A site that sets exposed aromatic and aliphatic side chains among carboxylates asks two things of a binder: cover the greasy surface, and leave the neighboring charges with water or a polar partner. This was the problem posed by a DUF4123 domain-containing protein from Rhodospirillales, where the site spanned helix, strands and loops. All structures and binding outcomes described here were computed, and none was measured.

The target sequence was: MPAPPTTVGEARLALVLFSGEADMKWLRILKPGFRHCFTAIESGPRWIIYNPLSHQTEIIVIEPDDFFRLVDGYKKQGLRMVSWVTKSAPLNPAPWAPYTCVEAIKRVLGIHAYRVATPWNLYNFLKKYND

The starting design, an 87-residue minibinder, was: QISVRNFFRLFFLFARVDEDGNYTVSKSILKQLMRIAKRNGLTISEEEGEEILEEQIEFLREQGLSERQIREAKKYMEILIDFLLSQ

Modelled complex:
């Protein structure tokens, strides 16, 4: 491997959120309430919302005072949340797979578990391995 | 920069009660909270620490936590307060 720019980052607090908002017929095979996932990543005093939607990816910088109001709103909407501390990403490429919200979030969190493919799988993985 | 009150709101957000009723905060979360406090130069007085602890305990009662759960959460909050006092 050449010596490419490494993603050198200290571990960050992350809040991973799970939504059922995509109630389209083809999503019926997914666990209710676990049809989409996105994350809020701590970045200095601010928070970054990283939300990989099917039509676009949202990246929104949230000031500290606004963050708690935003989280309260997510709770009122019934979104499930799991805490995580991000890991350093492996330098090897992630396995080939269709690029979904789960694949995007796994890369942000530093998770290489190829068997984690659905939001429900990710939720259970995070709850089990949240040290 | 993050305020001390918002710092403890982060603690509350990332702390949880497990299925057995045990209050838990993972070691990695606790370490990250301490690093955030250090990075932001957060300090408190003993009086401020007492006020914050009292406020947070009252909030937890409003959320319906049992006295056992509150006692467990208090231990974690005291660790963080001691850290802030030492800075």

In the starting model, the binder's first helix laid Asn6, Arg9, Leu10, Leu13 and Phe14 across the surface around target Trp47, Phe67 and Phe68. Its second helix covered target Leu13 and Val85, reaching target Asp131 at one end and Glu10 and Glu42 at the other. Each mutant was made from and compared with the reference, meaning the best design up to that point.

The isoleucine 2 to phenylalanine mutant looked, by prediction, like neither a better nor a worse binder than the reference. Binder Ile2, in the N-terminal loop, had no lasting contact with the target. The ring reached target Pro64, but this peripheral contact apparently added little, and the mutation was not kept.

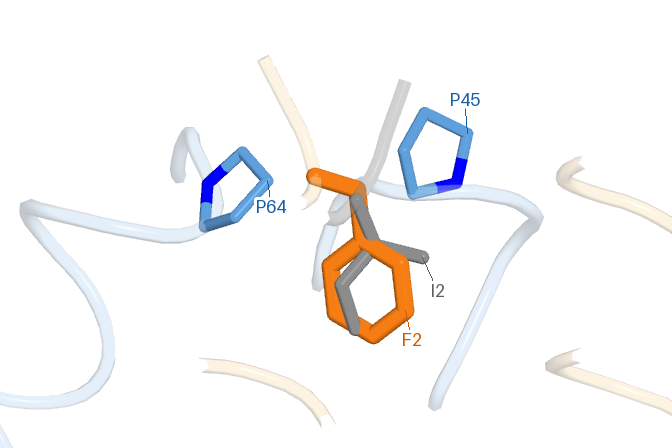
Isoleucine 2 to phenylalanine, with the old side chain in gray, the new one in orange, and target Pro45 and Pro64 in blue. Here and below, any dashes link polar atoms that lie close in one sampled model; a bond that most other predictions lack is treated as absent in the text.

With arginine 9 changed to lysine, the binder was predicted to hold the target as before. Both side chains lay against target Phe68 from the first helix. Lysine preserved the positive charge and a long, flexible stem, which probably made it an equivalent partner for the ring. Arginine stayed.

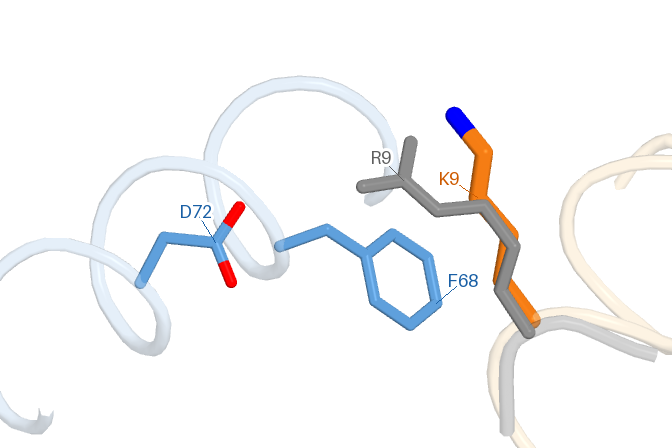
Arginine 9 to lysine, beside target Phe68 and Asp72.

Phenylalanine 14 to asparagine, combined with glutamine 32 to histidine, gave a computed loss in affinity. Binder Phe14 had nestled among target Leu13, Ala14, Trp47 and Ser83, whereas the small, polar asparagine offered only a hydrogen bond to Ser83. On the second helix, His32 kept glutamine's contacts with target Ala11, Leu13 and Val85, added Arg12, and hydrogen bonded to Glu42 and the Leu13 backbone. The binder also shifted, and its Ile29 left target Leu13. Losing the aromatic ring was a plausible cause, though the mutations were not separated. Both were dropped.

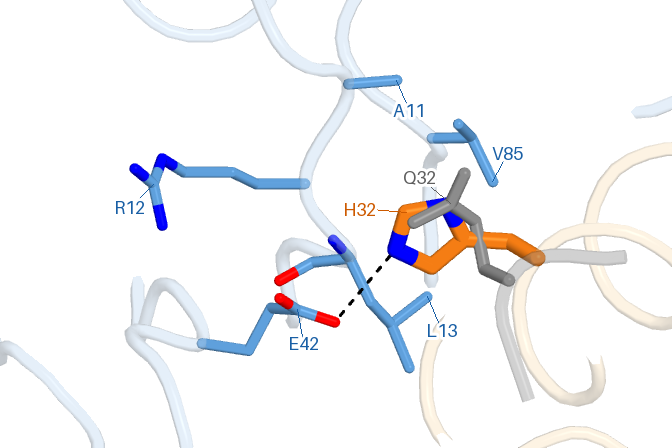
Glutamine 32 to histidine, among target Ala11, Arg12, Leu13, Glu42 and Val85.

Glutamine 32 to arginine seemed not to matter for predicted binding. The arginine stayed against target Ala11 and Leu13, hydrogen bonded to the Ala11 backbone and formed salt bridges with Glu10 and Glu42. However, it gave up target Val85 and approached the positive charge of target Arg12, while binder Arg39 lost its own bridge to Glu42. Gains and costs may have canceled, and glutamine remained.

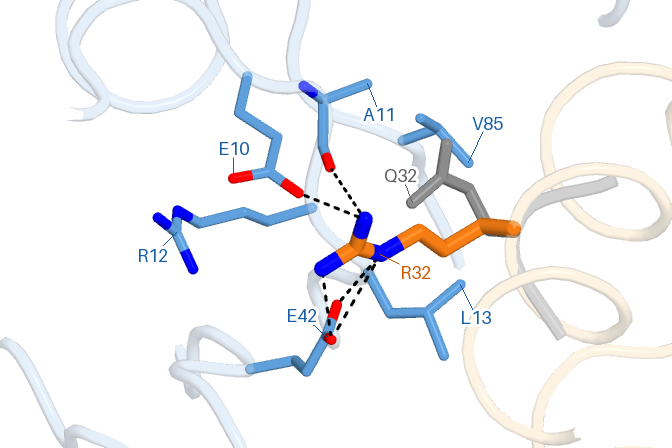
Glutamine 32 to arginine, with target Glu10, Ala11, Arg12, Leu13, Glu42 and Val85.

In silico, serine 28 to leucine left affinity essentially unaltered. Near the start of the binder's second helix, serine had touched target Val85 and hydrogen bonded to target Asp131. Leucine kept only the Val85 contact, where its greater hydrophobicity perhaps made up for the missing hydroxyl. The reference was unchanged.

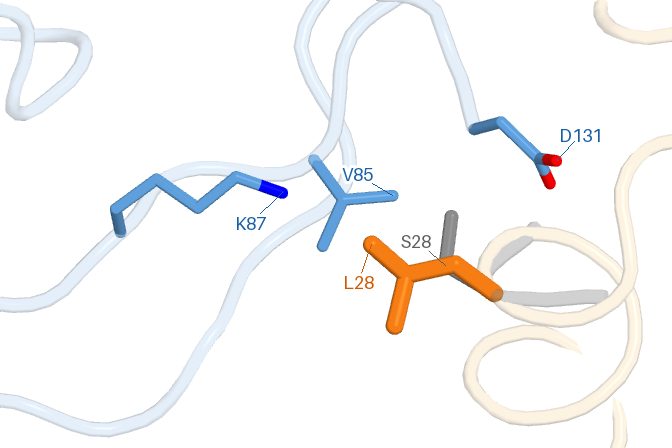
Serine 28 to leucine, near target Val85, Lys87 and Asp131.

The isoleucine 2 to leucine mutant looked about as good as the reference in the model. Where isoleucine had found no steady partner, leucine merely grazed target Pro45. Rearranging a hydrocarbon at this edge presumably buried little new surface, and the mutation was set aside.

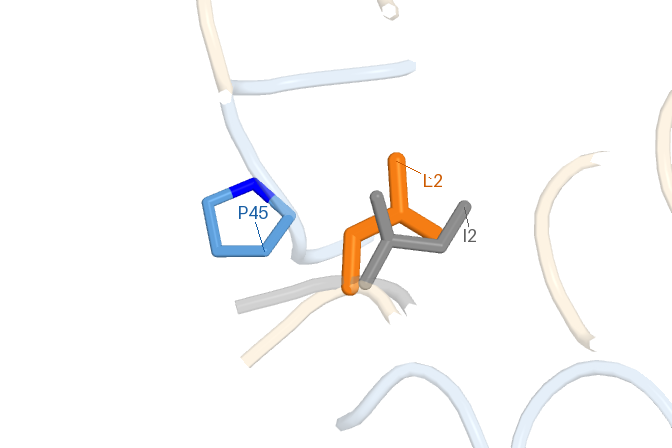
Isoleucine 2 to leucine, next to target Pro45.

Once arginine 16 to glutamine and leucine 33 to histidine were introduced together, the binder was expected to bind much as before. On the binder's first strand, Arg16 had brushed target Asn130, and glutamine made similarly faint contact with Ser83, Lys127 and Asn130. On the second helix, histidine sat more firmly against target Leu13 than leucine had, but binder Ile29 lost its hold on that residue. Elsewhere, binder Leu13 reached target Phe68, and hydrogen bonds linked the binder's Phe14 backbone to target Ser83 and its Ser26 to target Asn130. These additions brought no net benefit, and neither mutation was retained.

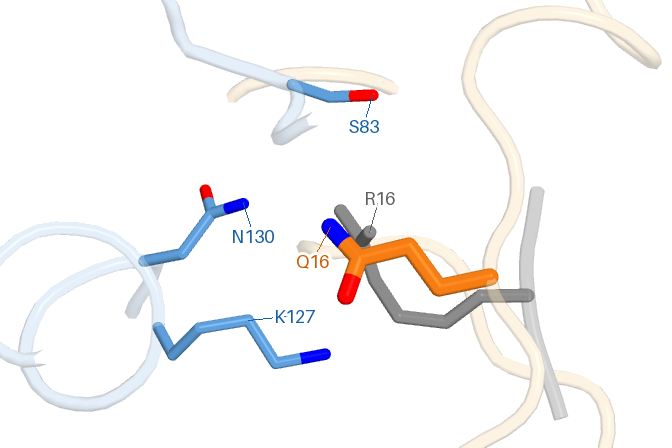
Arginine 16 to glutamine, with target Ser83, Lys127 and Asn130.

Arginine 9 to phenylalanine, assessed against the target, showed a predicted loss in affinity. The ring kept the contact with target Phe68 and added Val71, yet binder Leu13 came away from target Phe67 and binder Ile29 from target Leu13. A rigid ring may have disturbed the surrounding fit in a way that flexible arginine and lysine did not. It was rejected.

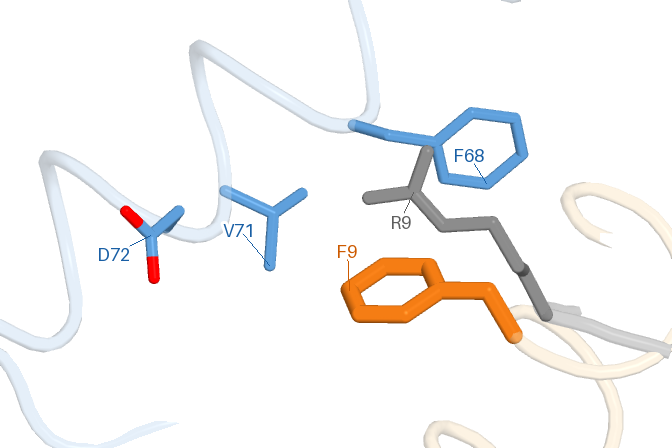
Arginine 9 to phenylalanine, beside target Phe68, Val71 and Asp72.

Serine 26 to tyrosine seemed to help binding in the model. From the loop before the binder's second helix, serine had rested only against target Asp131, while tyrosine lay across both Asn130 and Asp131. Its broad ring probably covered more of the target's C-terminal end, with a hydroxyl suited to those polar surroundings. This mutant became the reference.

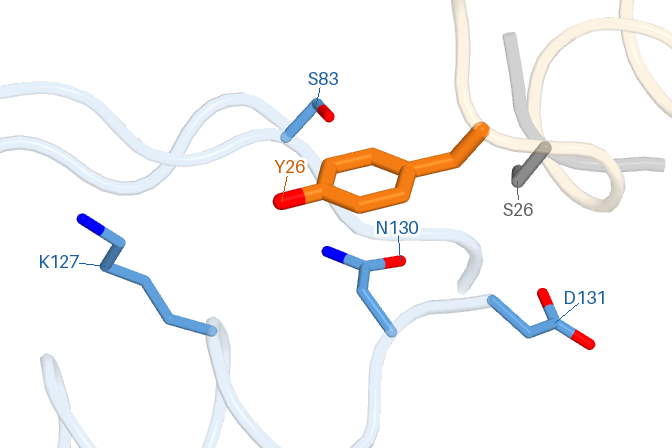
Serine 26 to tyrosine, with target Ser83, Lys127, Asn130 and Asp131.

Tyrosine 26 to glutamine was computed to lower affinity. Glutamine still met target Asn130 but no longer covered Asp131. Like serine, it engaged only part of the target's tail, which supported the inference that spanning both residues was the ring's advantage. Tyrosine was kept.

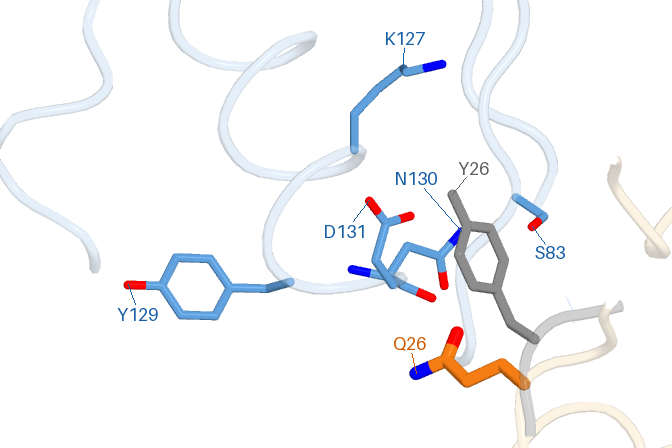
Tyrosine 26 to glutamine, near target Lys127, Tyr129, Asn130 and Asp131.

The mutant carrying asparagine 6 to glutamine and serine 86 to aspartate looked like a better binder than the reference in the prediction. Binder Asn6 touched target Phe68, but in this reference it lacked the hydrogen bond to target Asp65 seen in the starting model. Glutamine, longer by a methylene, made that bond and contacted target Pro64 as well as Phe68. Binder Ile2 also settled against target Pro45, and salt bridges joined binder Arg9 to target Asp72 and binder Glu19 to target Lys127. Position 86, in the binder's fourth helix, had no stable target contact before or after. Glutamine thus offered the more direct explanation, although an indirect effect of the aspartate could not be excluded. Both were carried forward.

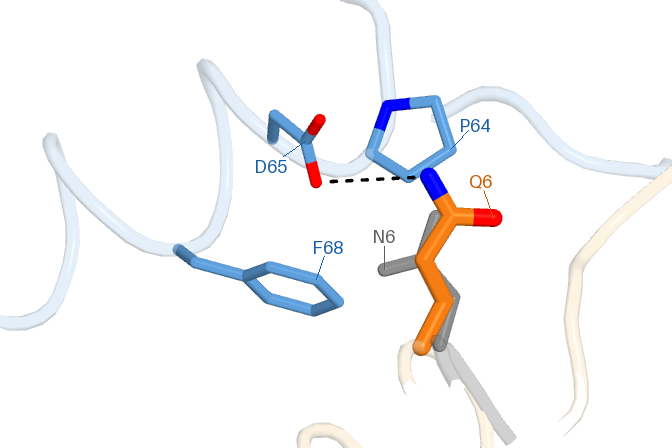
Asparagine 6 to glutamine, with target Pro64, Asp65 and Phe68.

With arginine 9 to asparagine and tyrosine 26 to lysine in place, the binder was predicted to hold the target more loosely. Asparagine retained target Phe68 but lost the salt bridge to Asp72, and lysine retained target Asn130 but lost Asp131. Binder Ile2, Glu19 and Ile29 also parted from target Pro45, Lys127 and Trp84, respectively. The change at position 26 echoed the glutamine mutant, but either mutation could have contributed. Neither was kept.

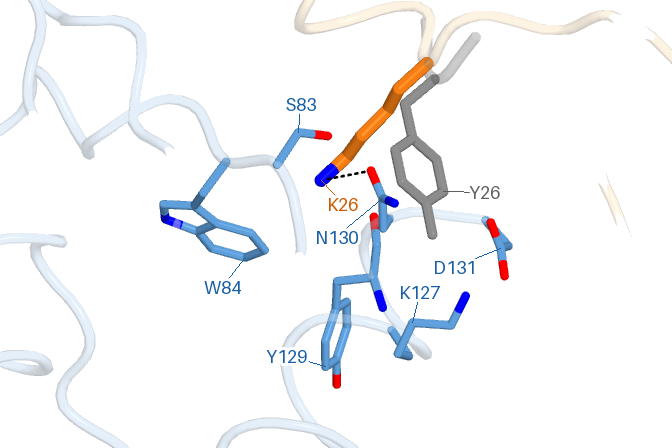
Tyrosine 26 to lysine, near target Trp84, Lys127, Asn130 and Asp131.

Arginine 9 to methionine, paired with leucine 10 to methionine, produced no clear change in computed affinity. Binder Met9 stayed against target Phe68 without the bridge to Asp72. Binder Met10 kept target Trp47 but lost leucine's contact with Phe68. The salt bridge therefore appeared dispensable, at least in this pairing, where position 9 still had a long, flexible chain. The reference stood.

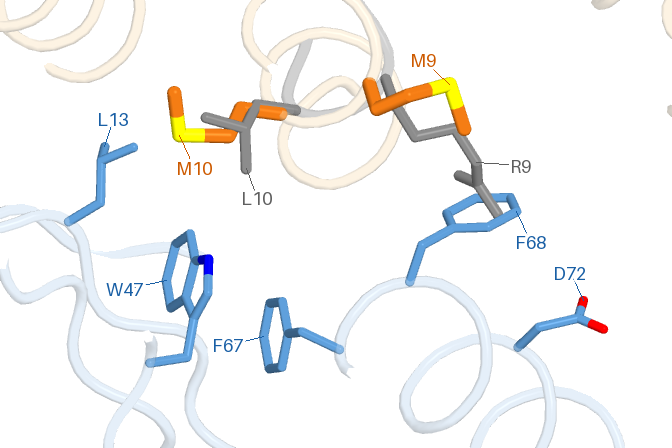
Arginine 9 to methionine and leucine 10 to methionine, with target Leu13, Trp47, Phe67, Phe68 and Asp72.

Leucine 13 to valine, in the binder's first helix, appeared to improve predicted binding. Valine touched target Phe67, Phe68 and Val71 just as leucine had, so the visible difference lay with its neighbors. Binder Leu10 and Phe14 both gained contact with target Phe67, and the Phe14 backbone hydrogen bonded to target Ser83. A side chain branched at the beta carbon may have let the helix seat more snugly than leucine, which forks farther out. Valine entered the reference.

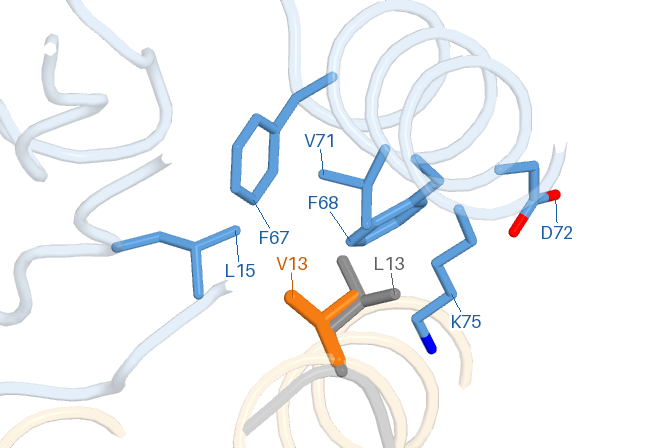
Binder leucine 13 to valine, with target Leu15, Phe67, Phe68 and Val71.

In silico, phenylalanine 14 to tryptophan lowered affinity sharply. Phenylalanine had occupied a pocket lined by target Leu13, Ala14, Leu15, Trp47, Phe67 and Ser83. Tryptophan kept most of that lining but lost Phe67 and the backbone hydrogen bond to Ser83, and binder Leu10 lost Phe67 too. The indole was probably too large, undoing the fit that had come with valine. Phenylalanine stayed.

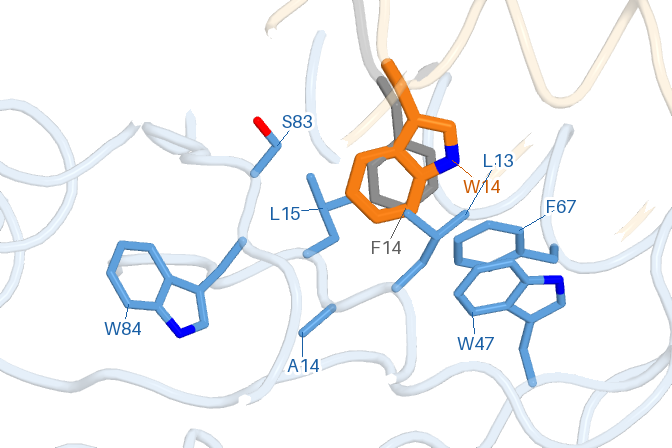
Phenylalanine 14 to tryptophan, among target Leu13, Ala14, Leu15, Trp47, Phe67 and Ser83.

The valine 13 to isoleucine mutant looked neither stronger nor weaker than the reference in the model. Isoleucine preserved the contacts with target Phe67, Phe68 and Val71, and binder Ser28 picked up target Val85. Because isoleucine has leucine's size but valine's beta branch, the result suggested that shape mattered more than volume here. Valine was retained.

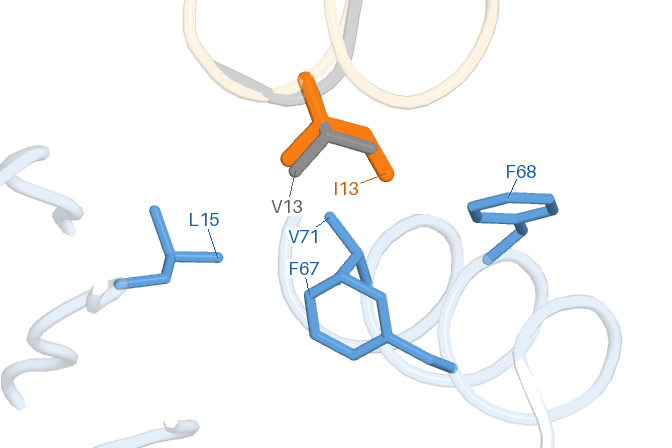
Valine 13 to isoleucine, beside target Leu15, Phe67, Phe68 and Val71.

After leucine 10 to isoleucine and lysine 27 to arginine, the binder was expected to bind about as tightly as before. Binder Ile10 held target Trp47 but lost Phe67 and Phe68. On the second helix, Arg27 kept lysine's backbone hydrogen bond to target Asp131 and also leaned against that residue. Binder Phe12 and Phe59 gained contact with target Phe68 as binder Gln6 lost it, and the bridge from binder Arg9 to target Asp72 disappeared. The new contacts may have offset the losses, and neither mutation was adopted.

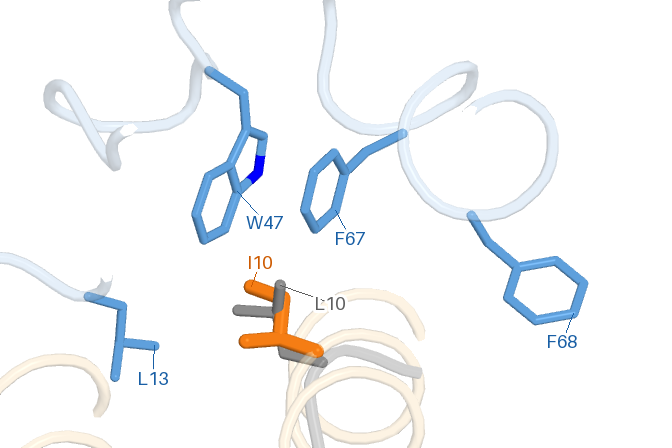
Leucine 10 to isoleucine, with target Leu13, Trp47, Phe67 and Phe68.

Isoleucine 2 to valine gave no appreciable change in predicted affinity. Both residues rested against target Pro45, so the extra carbon of isoleucine seemed unnecessary for that contact. The reference kept isoleucine.

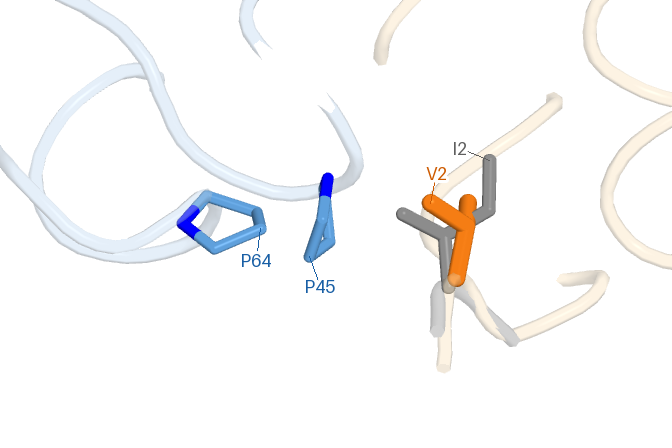
Isoleucine 2 to valine, near target Pro45 and Pro64.

Glutamine 1 to serine seemed immaterial to computed binding. Either polar side chain only skimmed target Pro45 from the binder's N-terminus, leaving little to gain or lose. The mutation was not taken up.

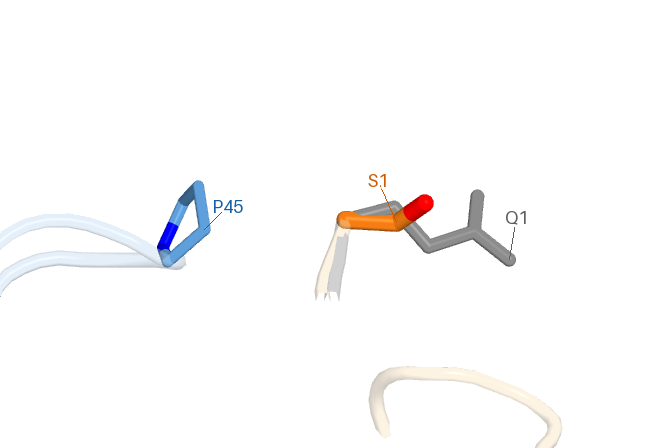
Glutamine 1 to serine, next to target Pro45.

The best design overall combined asparagine 6 to glutamine, leucine 13 to valine, serine 26 to tyrosine and serine 86 to aspartate. It was predicted to bind far better than the starting design, and its interface was modeled with confidence.

Its sequence was: QISVRQFFRLFFVFARVDEDGNYTVYKSILKQLMRIAKRNGLTISEEEGEEILEEQIEFLREQGLSERQIREAKKYMEILIDFLLDQ

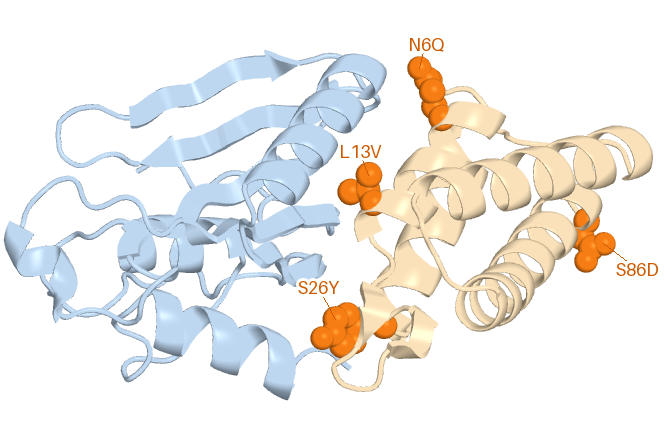
The whole final complex, with the target in pale blue, the binder in pale orange and the side chains that differ from the start as orange spheres.

The predictions favored a binder whose first helix fitted closely against target Trp47, Phe67 and Phe68. That meant phenylalanine at binder position 14, a beta-branched valine or isoleucine at 13, and a medium-sized hydrophobic residue at 10. Position 9 accepted long, flexible side chains. Glutamine at 6 reached target Asp65, although its benefit was seen only together with binder Asp86. Across the site, tyrosine was preferred at binder position 26, where it spanned target Asn130 and Asp131. Binder Ile29, Gln32 and Ile36 covered target Leu13, and binder Arg39 paired with target Glu42, but positions 29, 36 and 39 were never varied, so their preferences remained unknown.

The predictions argued most strongly against tryptophan at binder position 14, and also against phenylalanine at 9 and glutamine at 26. Asparagine at 14 and lysine at 26 were suspect on the evidence of double mutants. Changes at the binder's N-terminus brought no predicted gain, nor did new salt bridges from position 32. On this target, the models favored side chains shaped to let their neighbors stay in contact over those that simply added contacts of their own.